The target is a bacterial DUF192 domain-containing protein.

Target sequence: MHTSILKKGDQILVTKVRIAKTFFERFSGLMGQKQITIEDVLVFPKCNSVHTFFMRISIDVIFVSAQGVVTQVFSNLNPWRLLLPQKKAAHCIEMPSDEASKMGISIGDSLSCEGVF

Starting binder: EEDEQEVSFFEYILRLLREGGDDEVYDLVERRLFPYLDEETREAIRMMLRRFRRIRRRSPERYQEILSMFEFFAENDSDPEGGLEFFFRLTQ

Predicted structure:
């Protein structure tokens, strides 16, 4: 799986973020895991919806525009949920619960992920 | 509208069943839900829908019990393991 660096402005948030580009990478996401850490943060290019079917834990989901501007933050998304297509979203990021708050990510923030947005 | 940005799986399937009924639910699920899912999840949902149709035909009373359980899990976010167990029963 390809990796990159996730930043907020010049601030590095994740030094080695994984990019789910292939069909396999997209459907193998965080499904079935009982615990995850910052090393499990995933970026899904060209993704405006998310499901947590079969998950065992809650996660944070962040949607960004094509330019990397945060359009929506879903904190502590429970298992068995579907986030319907988000109007302005071009990509999404999945991370451990409460991690978006710890990183200070808010709607309107400018994020970057080299090679994606 | 905007108050439907996030839905439970159980509620979403109920909505599609109400919209199209058993005759059209496969097409609606294929068009509106499957683009966001992996193939293994798609197949599990196909099996569930196939079973729904069979149960409805044979036992409308049991079918209503299953719909009631869908409503229960749609309203109960705090029991993901119960939802997992219920779903797998429907795919067998």
């Amino acid at each position: 799986m390809h990796t990159s660096i996730l930043k907020k402005g010049d601030q590095i948030l994740v030094t080695k973020v994984r990019i789910a580009k292939t069909f396999f990478e997209r459907f193998s996401g965080l499904m079935g895991q009982k615990q995850i850490t910052i090393e499990d943060v995933l970026v899904f290019p060209k993704c405006n919806s998310v499901h947590t079917f079969f998950m065992r834990i809650s996660i944070d989901v962040i949607f960004v525009s094509a330019q990397g501007v945060v359009t929506q933050v879903f904190s502590n998304l429970n298992p068995w949920r579907l986030l319907l297509p988000q109007k302005k979203a071009a990509h999404c990021i999945e991370m451990p619960s409460d991690e978006a708050s710890k990183m200070g990510i808010s709607i309107g923030d400018s994020l970057s992920c080299e090679g994606v947005f | 509208e905007e108050d439907e940005q996030e839905v439970s799986f159980f509620e979403y399937i109920l909505r599609l069943l109400r919209e199209g009924g058993d005759d059209e639910v496969y097409d609606l699920v294929e068009r509106r839900l499957f683009p966001y899912l992996d193939e293994e999840t798609r197949e599990a949902i196909r099996m569930m829908l196939r079973r729904f149709r069979r149960i409805r035909r044979r036992s409308p009373e049991r079918y209503q019990e299953i719909l009631s359980m869908f409503e229960f899990f749609a309203e109960n976010d705090s029991d993901p393991e119960g939802g997992l167990e219920f779903f797998f029963r429907l795919t067998q």

Every structure and binding effect described here is computed, and none has been measured.

## Mutant 1: F10Y

The binder's F10, in its first helix, packs on the target's W80. What does adding a hydroxyl to its ring do?

Result: Predicted affinity is lower than for the starting design, which remains the parent, the best design so far. The mutant has no reliable pose. The hydroxyl may fit poorly in this nonpolar contact.

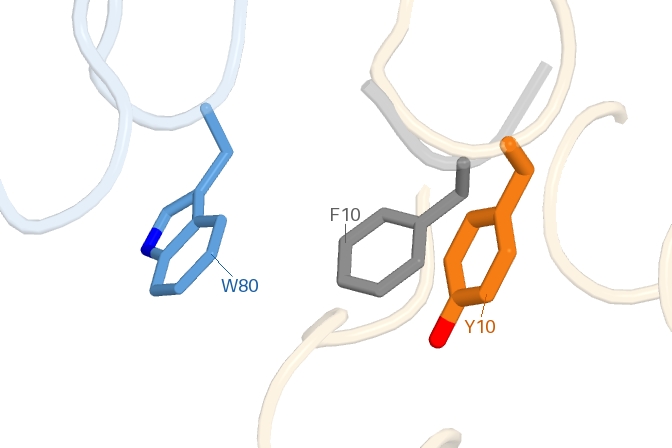
F10Y beside the target's W80, with the old side chain in gray, the new one in orange and target residues in blue. Throughout, dashed lines are the polar contacts of just the one model drawn; the text follows the consensus of the predictions, so the two can differ.

## Mutant 2: Q5G

The binder's loop residue Q5 hydrogen-bonds to the target's Q72, packs on its F74 and makes a backbone hydrogen bond with its L84. What happens without the side chain?

Result: Computed binding goes up, and Q5G becomes the parent. G5 keeps only the backbone bond. Elsewhere, binder V7 stops packing on target L84, and binder D77 loses its salt bridge to target R81. These losses do not explain the gain, though glycine's flexibility may ease the backbone pairing.

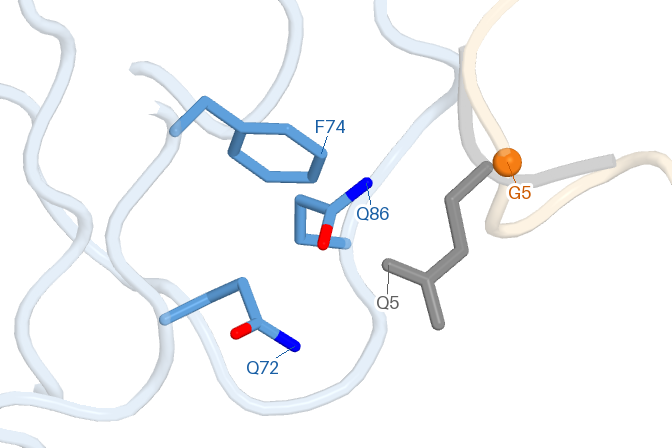
Q5G with the target's Q72, F74 and Q86.

## Mutant 3: S8E

S8, in the binder's short strand, only grazes the target's W80 and R81. How does a glutamate fare near that arginine?

Result: The mutant underperforms badly in silico, and its placement is uncertain. Despite the nearby positive charge, glutamate may be too long or too costly to strip of water here.

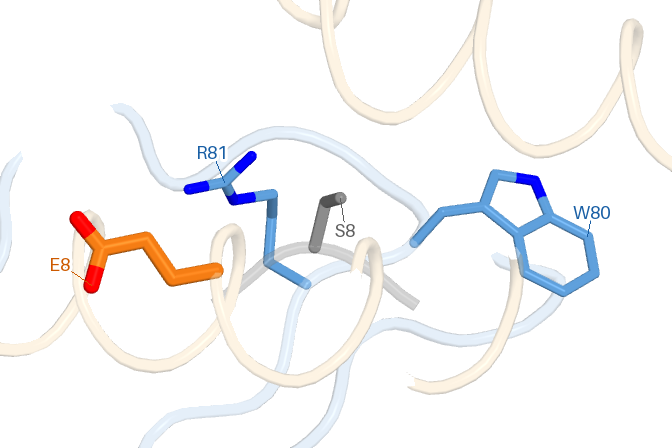
S8E laid onto the parent's pose, with the target's W80 and R81.

## Mutant 4: D3Y

D3, in the binder's opening loop, makes only glancing contact with the target's L84. What if it becomes a large aromatic residue?

Result: The modelled interaction gets much weaker, with no dependable pose. So faint an original contact does little to explain the drop.

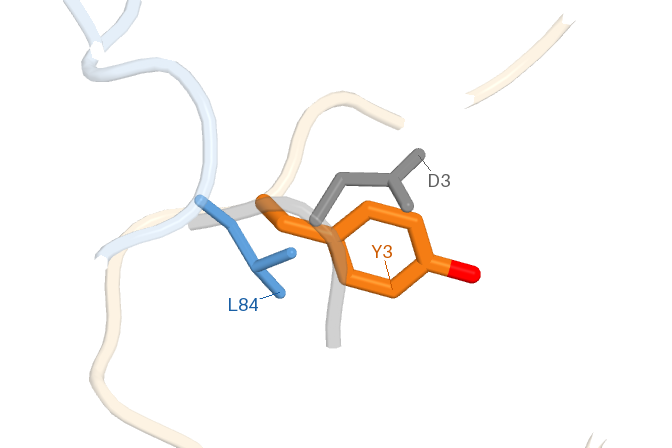
D3Y near the target's L84.

## Mutant 5: F10Q

Back at the binder's F10, the ring rests on the target's W80. Can a polar amide do that job?

Result: This is a far poorer predicted binder, and it cannot be placed with confidence. Glutamine probably lacks the broad nonpolar face that suits tryptophan.

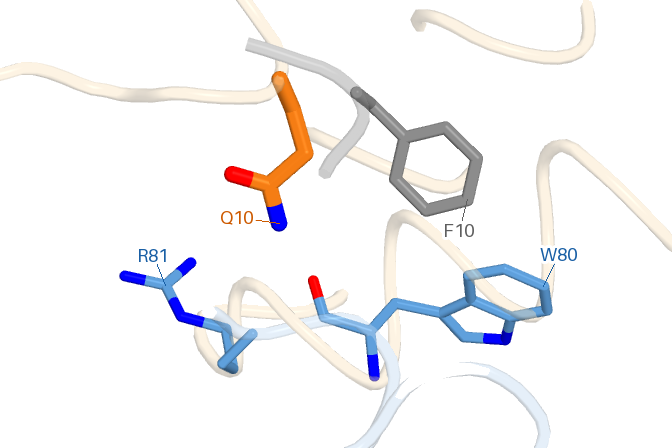
F10Q laid onto the parent's pose, with the target's W80 and R81.

## Mutant 6: L84W

The binder's own L84, in its fifth helix, packs on the target's R56. What comes of a much larger side chain?

Result: Predicted affinity is about the same, so the parent stays. The tryptophan packs on the target's F54, R56 and W80 and hydrogen-bonds to the backbone of F54. There seems to be room for it, but added contacts need not improve a design.

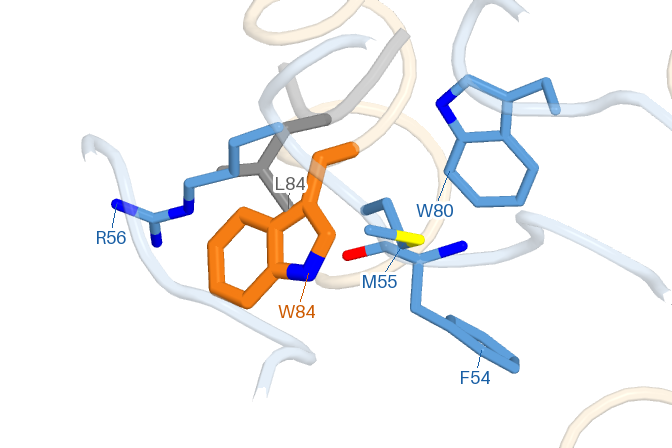
L84W among the target's F54, M55, R56 and W80.

## Mutant 7: E6Y

E6, in the binder's strand, packs on the target's L77, R81 and L83 and forms a salt bridge with R81. How does tyrosine compare?

Result: Computed binding goes down sharply, and no convincing pose emerges. Tyrosine cannot form the salt bridge, and its bulk may also disturb the pairing of binder and target strands.

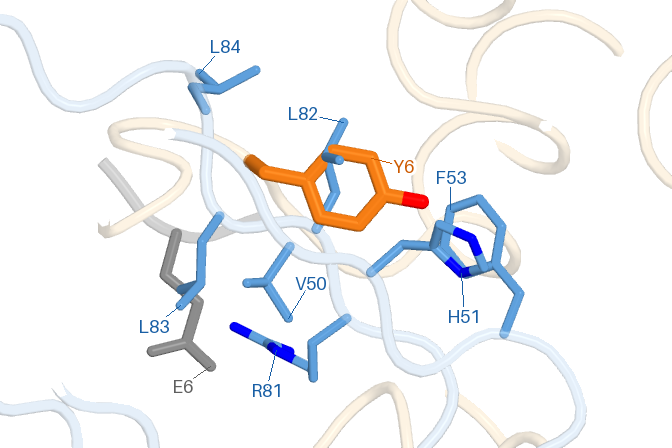
E6Y laid onto the parent's pose, with the target's V50, H51, F53 and R81 through L84.

## Mutant 8: F87L

The binder's F87, in the fifth helix, lies against the target's F54 and W80. Does it matter whether this hydrophobic residue is aromatic?

Result: The mutant underperforms the parent in silico, leaving its pose in doubt. The smaller leucine probably spans the target's rings less well.

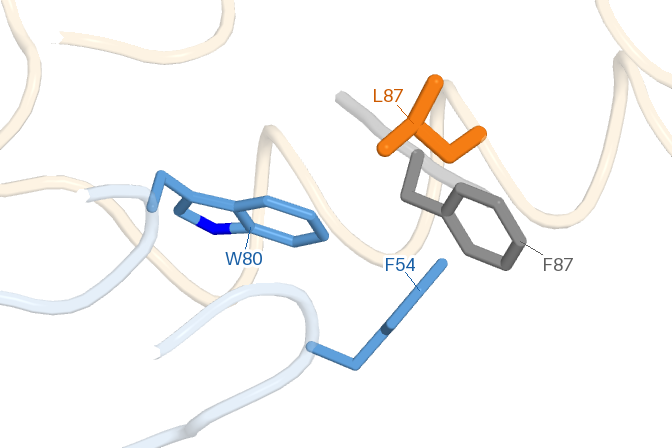
F87L with the target's F54 and W80.

## Mutant 9: E40F

E40, in the binder's third helix, packs on the target's F23, F24 and F27. What does a phenylalanine do in its place?

Result: The modelled interaction gets stronger, and E40F joins Q5G in the parent. F40 packs only on the target's F27, while binder D77 regains its salt bridge to target R81. A nonpolar ring probably suits this aromatic patch better than a carboxylate, which prefers water.

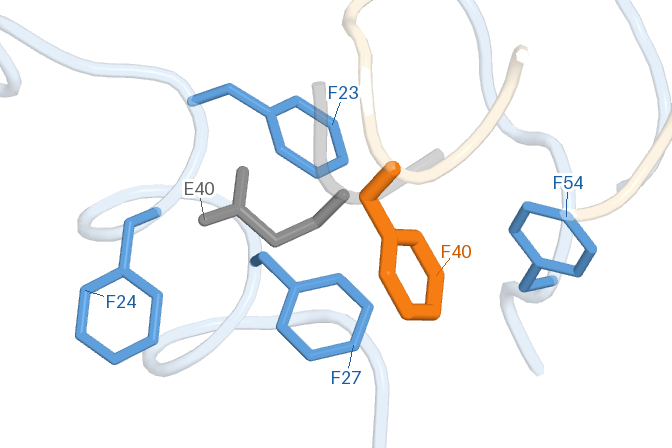
E40F with the target's F23, F24, F27 and F54.

## Mutant 10: G5I+L37S

The binder's G5 makes a backbone bond with the target's L84, and its loop residue L37 packs on the target's H51 and F53. What follows when the first grows and the second turns small and polar?

Result: Predicted affinity is much lower, and the binder's position is unresolved. Isoleucine may restrict the backbone, or serine may leave a gap against the rings. The two swaps cannot be judged separately.

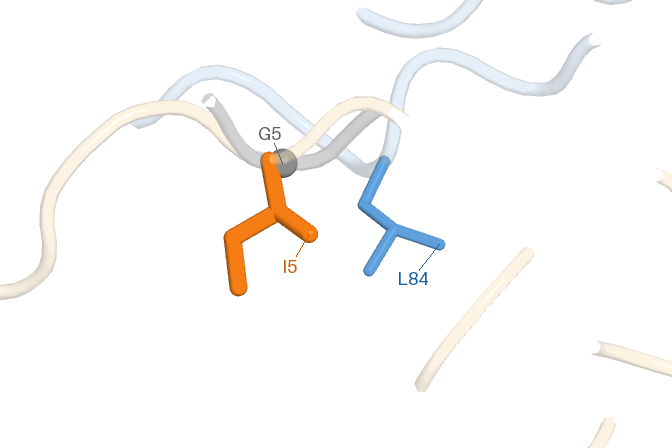
G5I, one of the two swaps, beside the target's L84.

## Mutant 11: S8N

The binder's S8 still just brushes the target's W80 and R81. What about asparagine here?

Result: S8N outperforms the parent in silico and is carried forward. N8 packs on the target's R81, and binder V7 and L37 gain packing on target L84 and L82, respectively. A neutral amide may fill space that serine leaves, without glutamate's length or charge.

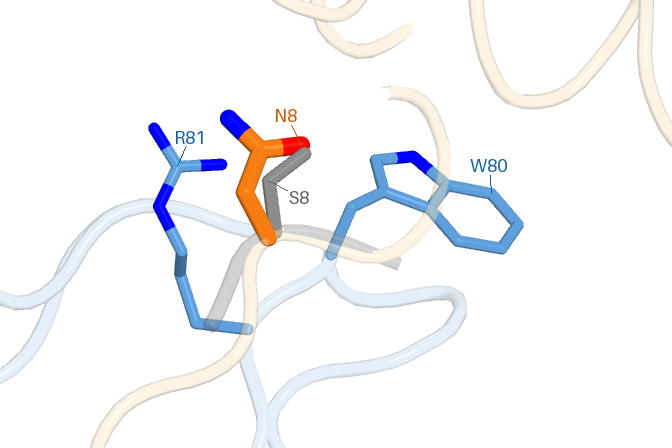
S8N with the target's W80 and R81.

## Mutant 12: F10L

The binder's F10 continues to pack on the target's W80. How does leucine, nonpolar but ringless, perform there?

Result: Computed binding goes down steeply, without a trustworthy pose. Together with the tyrosine and glutamine mutants, this suggests that both ring shape and nonpolar character matter.

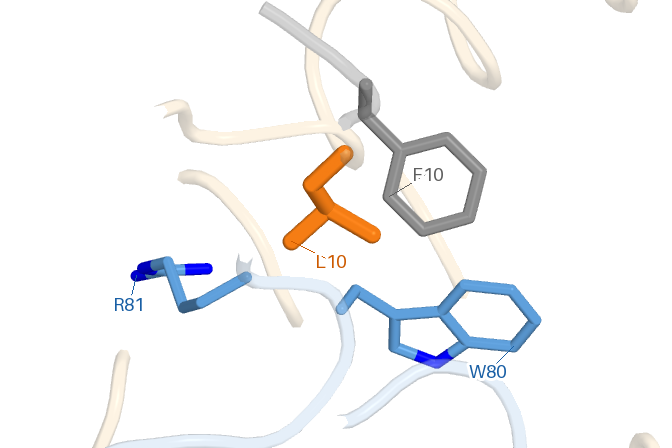
F10L with the target's W80 and R81.

## Mutant 13: L37F

The binder's L37 now packs on the target's H51, F53 and L82. What does a ring bring to this site?

Result: L37F is a much poorer predicted binder. F37 touches the same residues, but binder A44 loses its packing on target F54. The larger side chain may push the neighbouring helix away from the target.

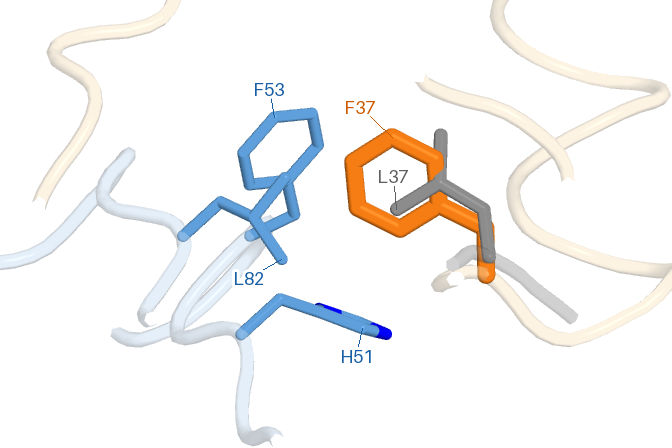
L37F against the target's H51, F53 and L82.

## Mutant 14: D38P

The binder's D38, in the loop before the third helix, packs on the target's F23 and hydrogen-bonds to its H51. What is the effect of proline?

Result: The modelled interaction gets far weaker. P38 packs on the target's F23 and H51, but the hydrogen bond is gone. Binder L37, F40 and T41 also lose contact with target L82, F54 and H51, respectively. The missing bond, the stiffer backbone or both may shift this segment.

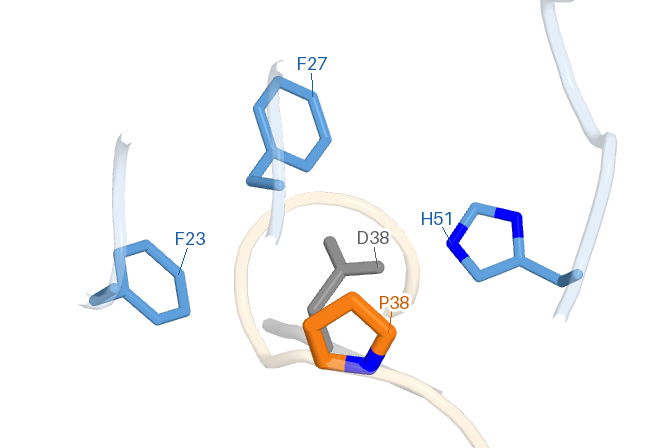
D38P with the target's F23, F27 and H51.

## Mutant 15: V7I+G83K

The binder's strand residue V7 makes a backbone bond with the target's L82 and packs on its L82 and L84. The binder's G83, in the fifth helix, scarcely reaches target W80. What if both side chains grow?

Result: Predicted affinity is higher, and both swaps enter the parent. I7 keeps valine's contacts, while K83 packs on the target's W80 despite lying near the like-charged R81. Binder L37, T41 and P80 lose contact with target L82, H51 and P79, respectively. Isoleucine may pack more snugly, or lysine may cover the tryptophan and steady the helix, but neither can be credited alone.

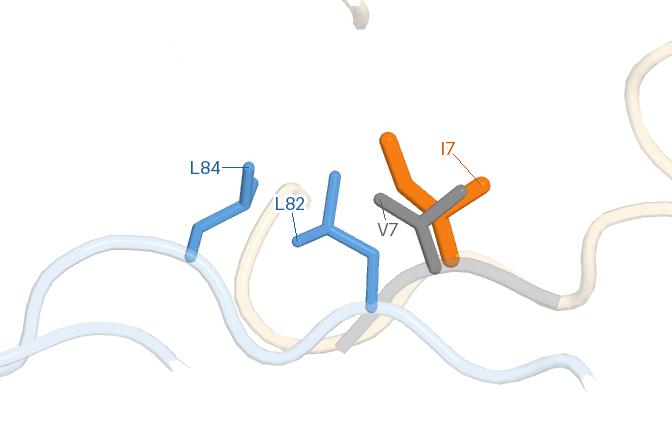
V7I, one of the two swaps, with the target's L82 and L84.

## Mutant 16: N8S+D38S

The binder's N8 packs on the target's R81, while its D38 packs on target F23 and hydrogen-bonds to target H51. What does serine do at both positions?

Result: The pair underperforms heavily in silico. The serines keep the packing, but the bond to H51 disappears. Binder I7 and F40 lose target L84 and F54, and binder K83 moves away from target R81. Binder E6, P80 and L84 gain packing on target L77, P79 and W80, respectively. The lost hydrogen bond is a plausible cause, as with D38P, but undoing S8N may also contribute.

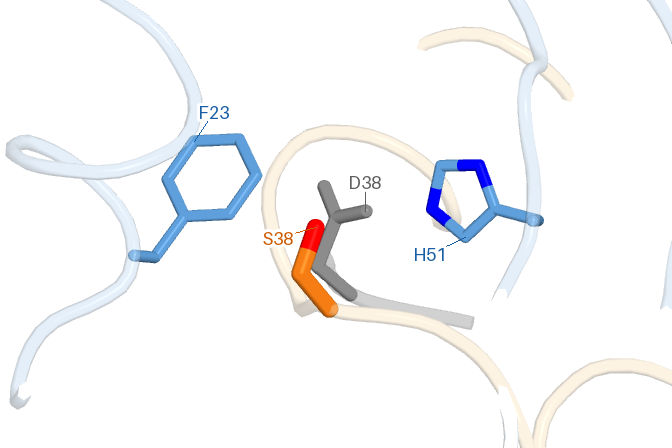
D38S, one of the two swaps, with the target's F23 and H51.

## Mutant 17: F10L

The binder's F10 still packs on the target's W80, but the parent now carries I7 and K83. How does leucine fare in this setting?

Result: Computed binding goes down, and the parent stays. L10 makes no lasting contact with the target, again suggesting that leucine cannot cover W80 as phenylalanine does.

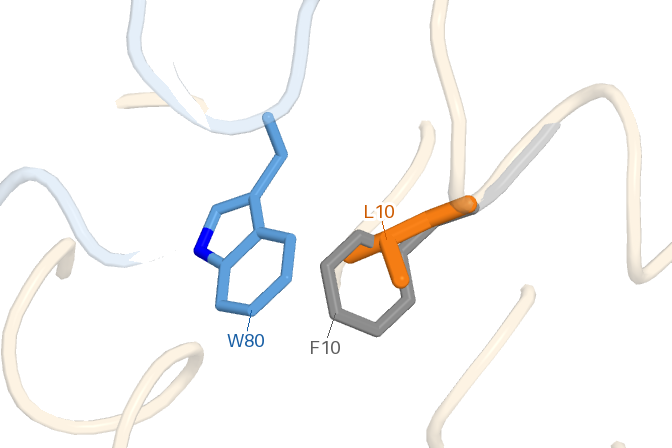
F10L beside the target's W80.

## What the target wants

The best design is mutant 15, which carries Q5G+V7I+S8N+E40F+G83K. It is a far better predicted binder than the starting design, and its interface is modelled with confidence.

Final binder: EEDEGEINFFEYILRLLREGGDDEVYDLVERRLFPYLDEFTREAIRMMLRRFRRIRRRSPERYQEILSMFEFFAENDSDPEGKLEFFFRLTQ

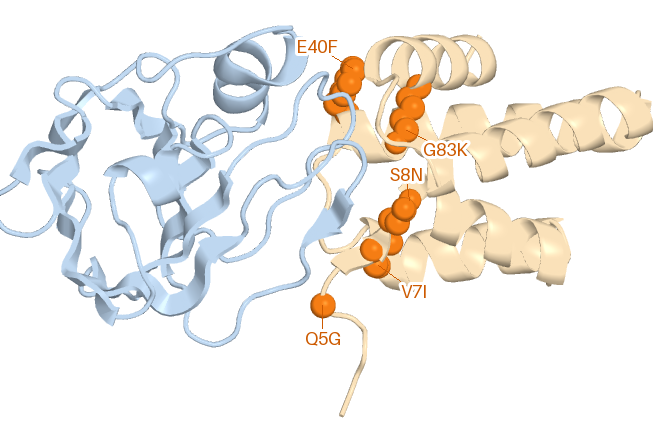
The final complex, with the target in pale blue, the binder in pale orange and side chains that differ from the start as orange spheres.

The predictions favor pairing with the target's W80 to L84 segment through backbone hydrogen bonds from binder G5, I7 and F9. Along this stretch they favor glycine at 5, glutamate at 6 for the salt bridge to target R81, a branched nonpolar residue at 7 and asparagine at 8.

They also favor nonpolar cover for the target's aromatic residues. Binder F9 lies on target F53 and W80, F10 on W80, F87 on F54 and W80, and F40, in the final model, on F23 and F54. Binder L37 fits against target H51 and F53, with D38 supplying a hydrogen bond to H51. Binder position 84 accepts leucine or tryptophan, while K83 is supported only together with I7.

On the binder, the predictions argue against tyrosine at 3 or 6, glutamate at 8, tyrosine, glutamine or leucine at 10, phenylalanine at 37, proline at 38 and leucine at 87. Overall, they favor side chains matched in size and chemistry to each site over those that simply touch more of the target.